The target was a condensation domain-containing protein from an unclassified Streptomyces, possibly one domain of it: MVWQVDVDEDLDVDAFRDAWSQVMRRHPILRTSFWGTESNDGYQLVWDDARVPLEVEDWRSRTPEAQQERLQEYLQQDRSKGFDPQDMPQWRLLLVRTADDRHQIVWSAHHAVLDGWSLSLILNDVV

The starting design was an 82-residue minibinder: KLRINIKAIEGGGSDMGYFEVFSALASALIYEKKPEIIDEAYEKIDELEEKLSNGMPLEEVKKEFVDFLSKFGIEVEYDIER

The site centred on the target's first strand, M1 to V7, and an adjoining hydrophobic surface that included W3, L11, W20, W107 and L114. The binder laid its first strand alongside the target's and its first helix across that surface. All structures and outcomes here are computed predictions, untested by experiment.

Each trial began from the running best, initially the starting design. Replaced residues are always the binder's, and the residues they touch are the target's.

Trial 1 made I6→Q and L29→W. I6 had touched target W3 and V5, and L29 had touched V7 and L11. The pair was expected to lower affinity. Both kept their partners, and W29 also reached F16 and I105, so the cost may have come from crowding or from polar glutamine against hydrophobic residues.

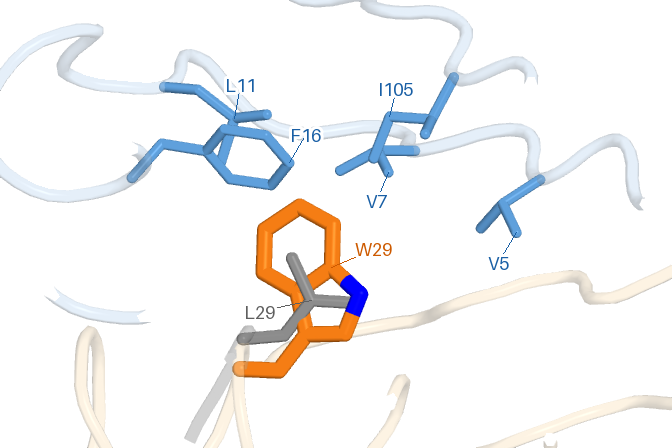
L29→W beside target V7, L11, F16 and I105, with the old side chain gray, the new one orange and target residues blue. Dashes in these pictures mark polar contacts in a single prediction; some don't hold up in repeat predictions, and the text doesn't count them.

Trial 2 combined A8→Y, against target W3, with M16→E, which replaced a residue lacking a steady partner. The variant was predicted to associate about as readily as the running best. Y8 added target M1 and E16 stayed free, suggesting spare room at position 8.

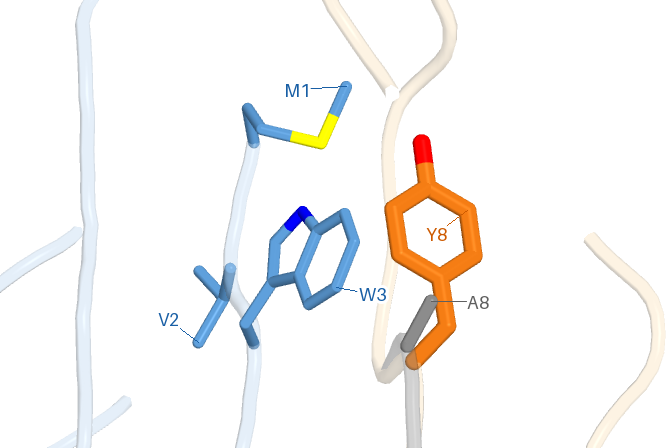
A8→Y beside target M1, V2 and W3.

Trial 3 made N5→M, where the backbone paired with target D6, and I6→H, against W3 and V5. In silico, affinity fell. The backbone bond survived, but H6 lost V5, hinting that an aliphatic side chain fits there better.

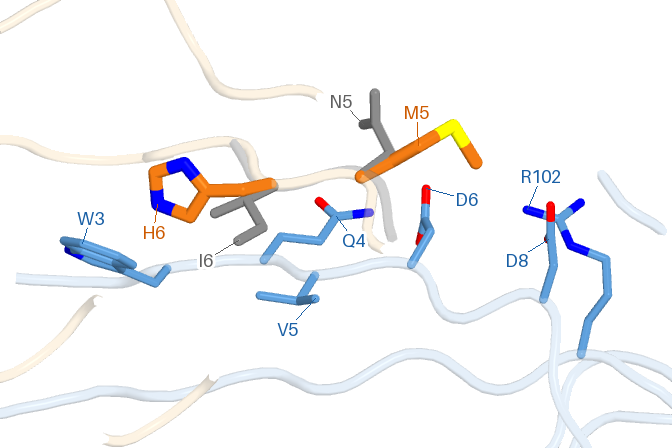
I6→H and N5→M beside target W3, V5 and D6.

Trial 4 made R3→H, I4→S and K33→R. R3 had paired with target D8, I4 had grazed V5 and D6, and K33 had engaged E9, D10 and L11. The modelled complex became less stable. H3 kept D8, S4 met V7, and R33 kept the polar bonds but lost L11, one possible cause.

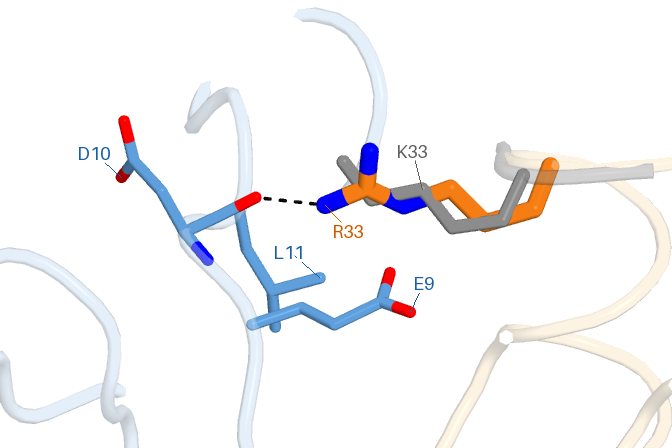
K33→R beside target E9, D10 and L11.

Trial 5 made N5→S, G17→A and L25→Q. N5 had paired with target D6, G17 had skimmed L114 and W117, and L25 had rested against W3, V5, W20 and W107. The variant was predicted to bind far more tightly and became the running best, carrying all three forward. S5 kept its backbone bond, A17 settled against L114, Q25 gave up only W3, and binder I4 gained V7. Alanine may have steadied the helix while filling a small gap, but no replacement was isolated.

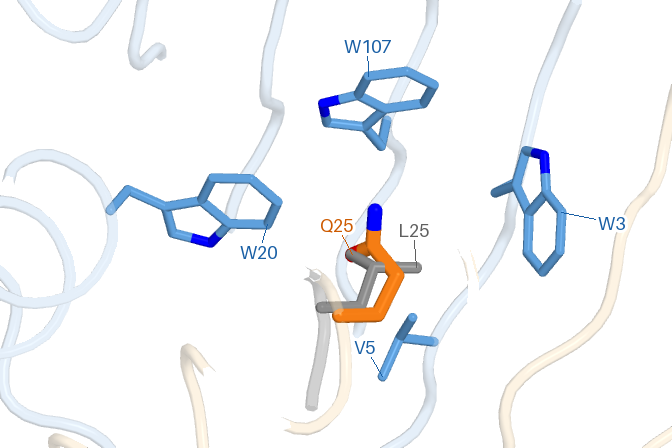
L25→Q beside target W3, V5, W20 and W107.

Trial 6 paired E20→M, against target W117, with I80→L, at a loop position then without a lasting contact. Affinity was expected to drop. M20 still touched W117, L80 remained free, and binder E32 lost its packing against target F16. These small changes offered no clear explanation.

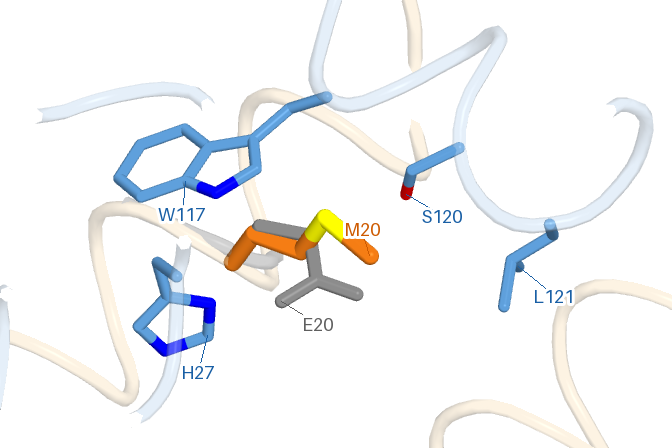
E20→M beside target H27, W117 and L121.

Trial 7 made E20→M, again beside target W117, with K33→L, where lysine had touched L11 and hydrogen-bonded to the D10 backbone. Computed affinity rose, and both replacements entered the running best. M20 now met I29, and L33 lay against E9 and L11. The contrast with trial 6 suggested that leucine suited the surface by L11, although that trial had also changed I80.

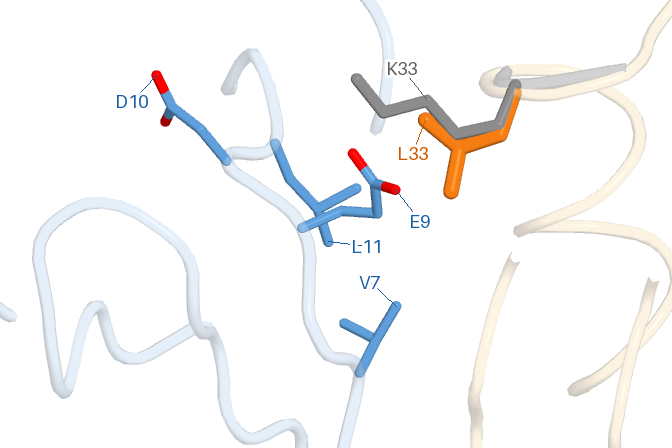
K33→L beside target V7, E9, D10 and L11.

Trial 8 made L2→R, I4→G and I9→T. L2 had touched target E9, I4 had touched V7, and I9 had spanned V2, W3, Q4 and L75. The complex was predicted to be far less stable, and the binder could not be placed reliably. Removing so much hydrophobic surface while adding a flexible glycine may have undermined the strand.

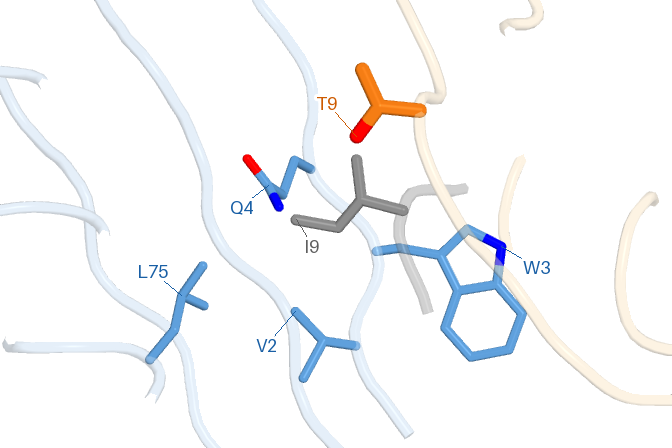
I9→T with target V2, W3, Q4 and L75.

Trial 9 made G13→K in a loop without steady contact, F22→Y against target W3, and L33→G against E9 and L11. Predicted binding was far looser than for the running best. None of the new residues held a target contact. Glycine removed the side chain covering L11 and may have frayed the helix, while the tyrosine hydroxyl may have fitted poorly.

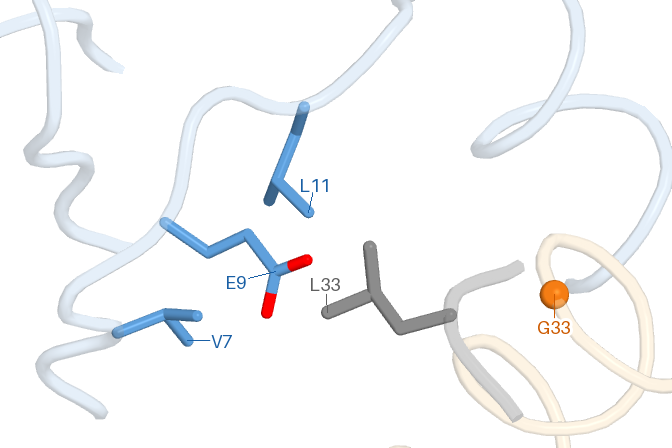
L33→G beside target V7, E9 and L11.

Trial 10 made I9→D, A17→L and S27→L. I9 had touched target V2, W3, Q4 and L75, A17 had met L114, and S27 had brushed V23. The set was expected to lower affinity greatly. D9 formed a salt bridge with R79 but lost W3, Q4 and L75, and neighbouring binder E10 lost its backbone bond to V2. L17 added W117, while L27 gained nothing. The new charge pair probably could not repay the lost packing.

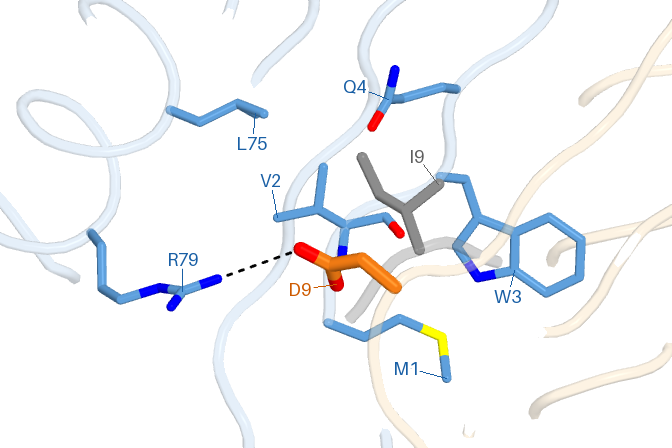
I9→D beside target V2, W3, L75 and R79.

Trial 11 made F22→L against target W3, L29→E against V7 and L11, and D46→P at a salt bridge with R26. The variant was predicted to associate far less readily. The binder shifted, L22 lost W3, E29 sat near the like-charged E9, and P46 touched R26 without the bridge. Repulsion, lost packing and a proline within a helix could each have contributed.

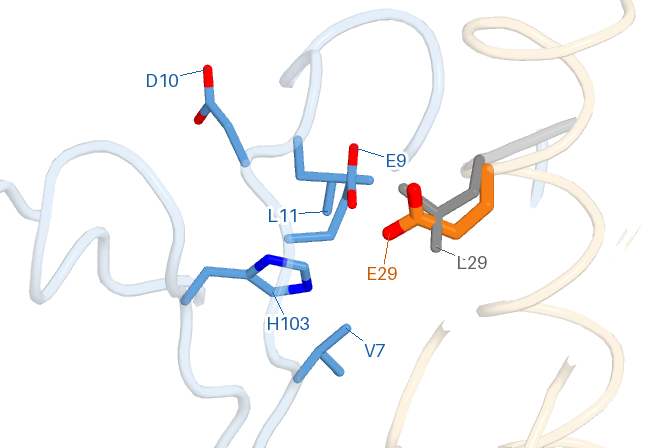
L29→E beside target V7, E9 and L11, with the old binder superimposed on the new pose.

Trial 12 made E10→R, Y18→D and Q25→Y. E10 had paired with target V2 and bridged to R79, Y18 had touched W3, and Q25 had met V5, W20 and W107. In silico, affinity fell sharply. Y25 hydrogen-bonded to the backbones of W3, I105 and W107, but D18 scarcely reached W3, and R10 bridged to D78 while lying near positive R79. Repulsion and poorer coverage of W3 may have outweighed the new bonds.

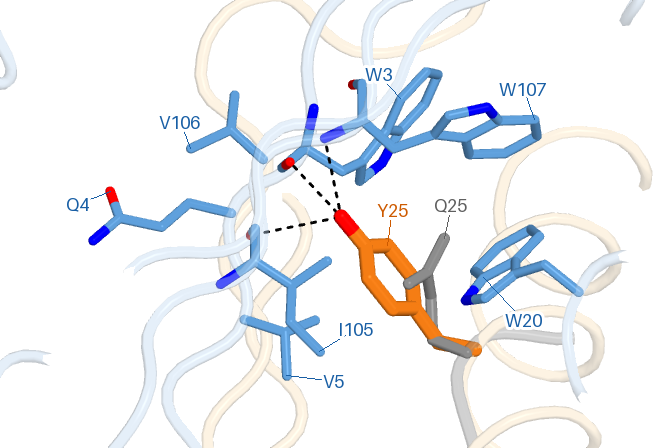
Q25→Y beside target W3, W20, I105 and W107.

Trial 13 made L2→I by target E9, S5→Y opposite D6, and A8→M against W3. The modelled complex was about equally stable. All three kept their contacts. Position 5 bonded through its backbone, which probably explained its tolerance of a much larger side chain.

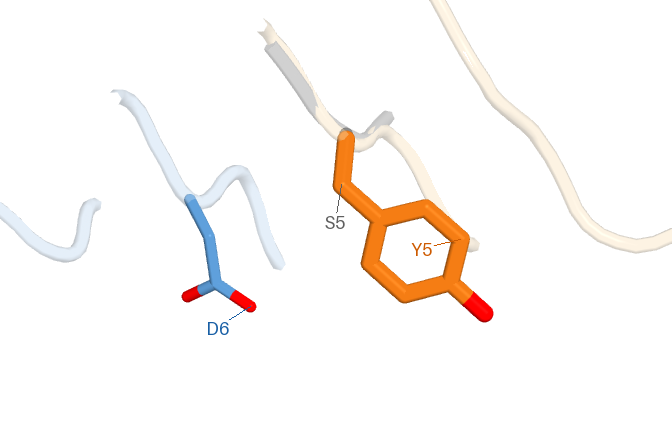
S5→Y beside target D6.

Trial 14 made A8→N and Y18→E, both at residues touching target W3. The variant was predicted to bind less tightly than the running best. Both still reached W3, but an amide and a carboxylate were probably poorer partners for its largely nonpolar ring.

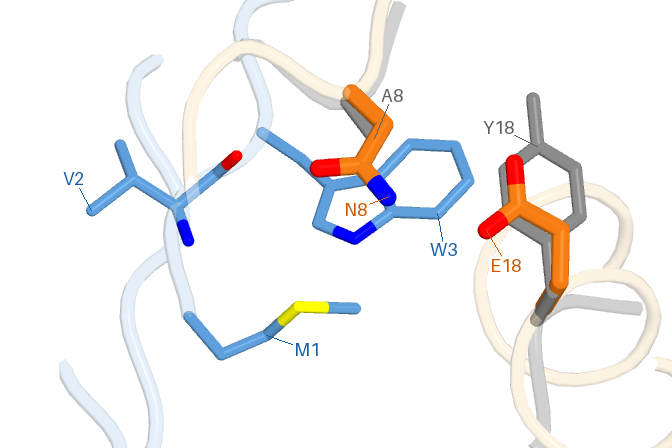
A8→N and Y18→E beside target M1, V2 and W3.

Trial 15 made I4→M, against target V7, and E32→R. E32 had touched L11, A15 and F16 and hydrogen-bonded to the backbones of D12 and F16. A large loss of affinity was expected. M4 moved to V5, and R32 bridged to E9 but lost those hydrogen bonds. Glutamate may have been capping backbone amides at the start of a target helix, which arginine's side chain cannot do.

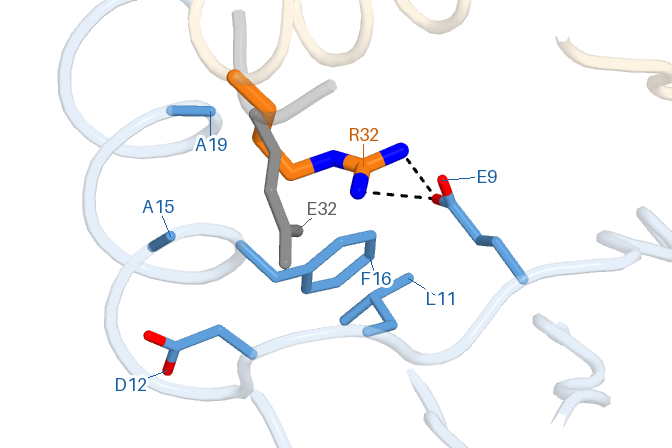
E32→R beside target E9, D12, A15 and F16.

Trial 16 made R3→K and K7→A, paired with target D8 and Q4 respectively, and L29→Q, against V7 and L11. The variant was predicted to associate much less readily. The backbone bonds persisted, but Q29 only grazed E9, D10 and L11. As in trial 11, a polar residue seemed ill suited to this hydrophobic patch.

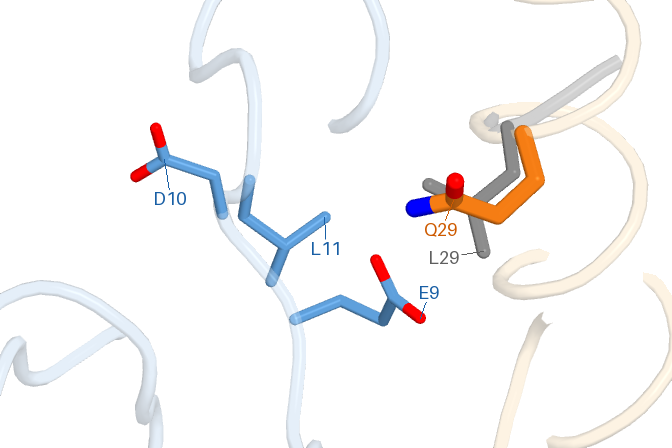
L29→Q beside target E9, D10 and L11, with the old binder superimposed on the new pose.

Trial 17 made E10→Q, V21→L and F22→L. E10 had bridged to target R79, V21 had sat among W3, W107 and L114, and F22 had touched W3. Computed affinity dropped steeply. Q10 lost the salt bridge, L21 added W117, and L22 kept W3. The missing charge, extra bulk at 21 or missing ring at 22 could each have mattered.

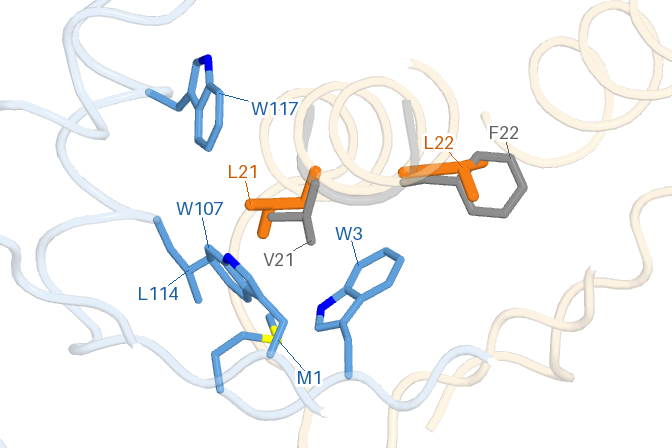
V21→L and F22→L beside target W3, W107, L114 and W117.

Trial 18 made A8→K, against target W3, and Y31→L, against A19, Q22 and V23. The complex was predicted to be much less stable, and no trustworthy arrangement emerged. Without contacts to inspect, a charge beside W3 and the loss of a broad ring on the target helix remained only candidate causes.

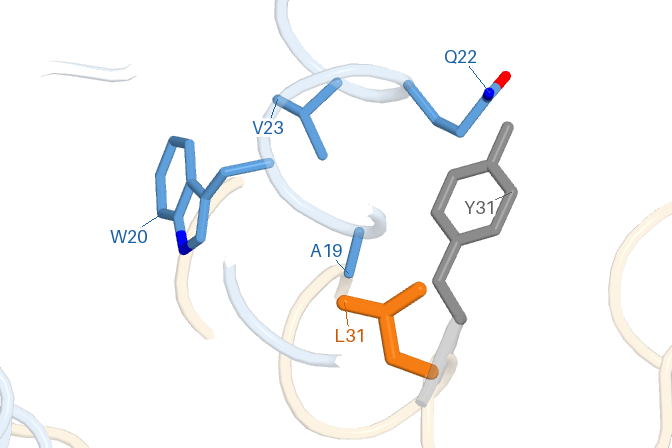
Y31→L beside target A19, Q22 and V23, with the variant superimposed on the earlier design's pose.

Trial 19 made K7→R opposite target Q4, A8→F against W3, and Q25→L against V5, W20 and W107. The variant was predicted to bind about as tightly as the running best. R7 kept its backbone bond, F8 added M1, and L25 regained W3. This reversal suggested that glutamine at 25 was not the main source of the gain in trial 5.

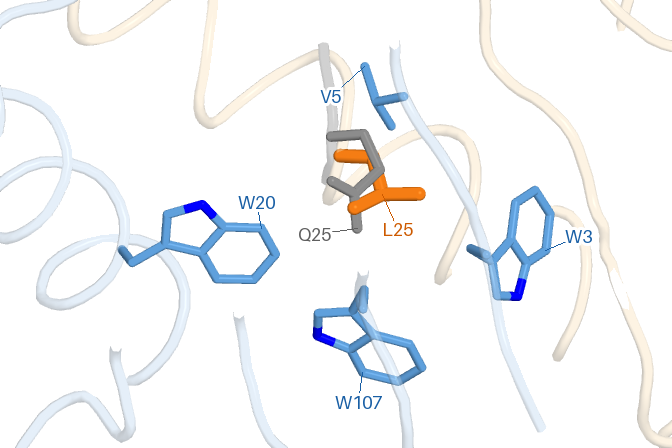
Q25→L beside target W3, V5, W20 and W107.

The overall best came from trial 7 and carried N5→S, G17→A, E20→M, L25→Q and K33→L. It had a confidently modelled interface and was predicted to bind far better than the start.

Its sequence was: KLRISIKAIEGGGSDMAYFMVFSAQASALIYELKPEIIDEAYEKIDELEEKLSNGMPLEEVKKEFVDFLSKFGIEVEYDIER

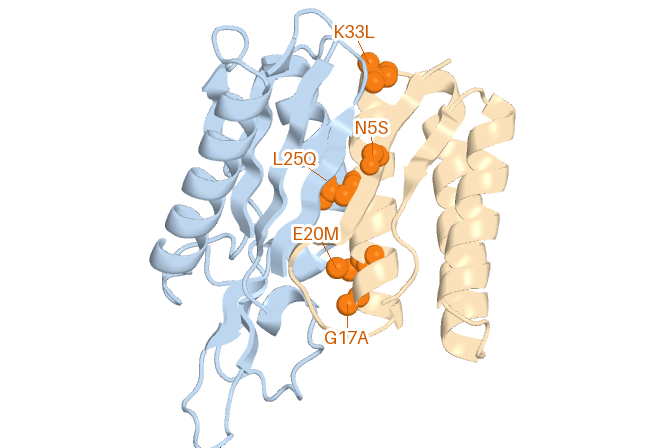
The whole final complex, with the target pale blue, the binder pale orange and side chains that differ from the start as orange spheres.

The predictions favored a binder strand paired by its backbone to target V2, Q4, D6 and D8, with isoleucines at binder positions 6 and 9. Position 5 accepted serine or tyrosine, and position 8 accepted alanine, methionine or an aromatic ring. On the binder helix, they favored compact A17 and V21 by target L114, aromatic Y18 and F22 over W3, glutamine or leucine at 25, Y31 against the target helix, and leucines at 29 and 33 by L11. The favored design also kept acidic residues at 10 and 46, facing target R79 and R26, and at 32, facing the D12 and F16 backbones.

Because replacements always came in groups, these preferences remain inferences. The predictions argued against polar replacements at binder positions 6, 9 and 29, acids at 18, glycine at 4 or 33, and trading established packing or backbone hydrogen bonds for a new salt bridge.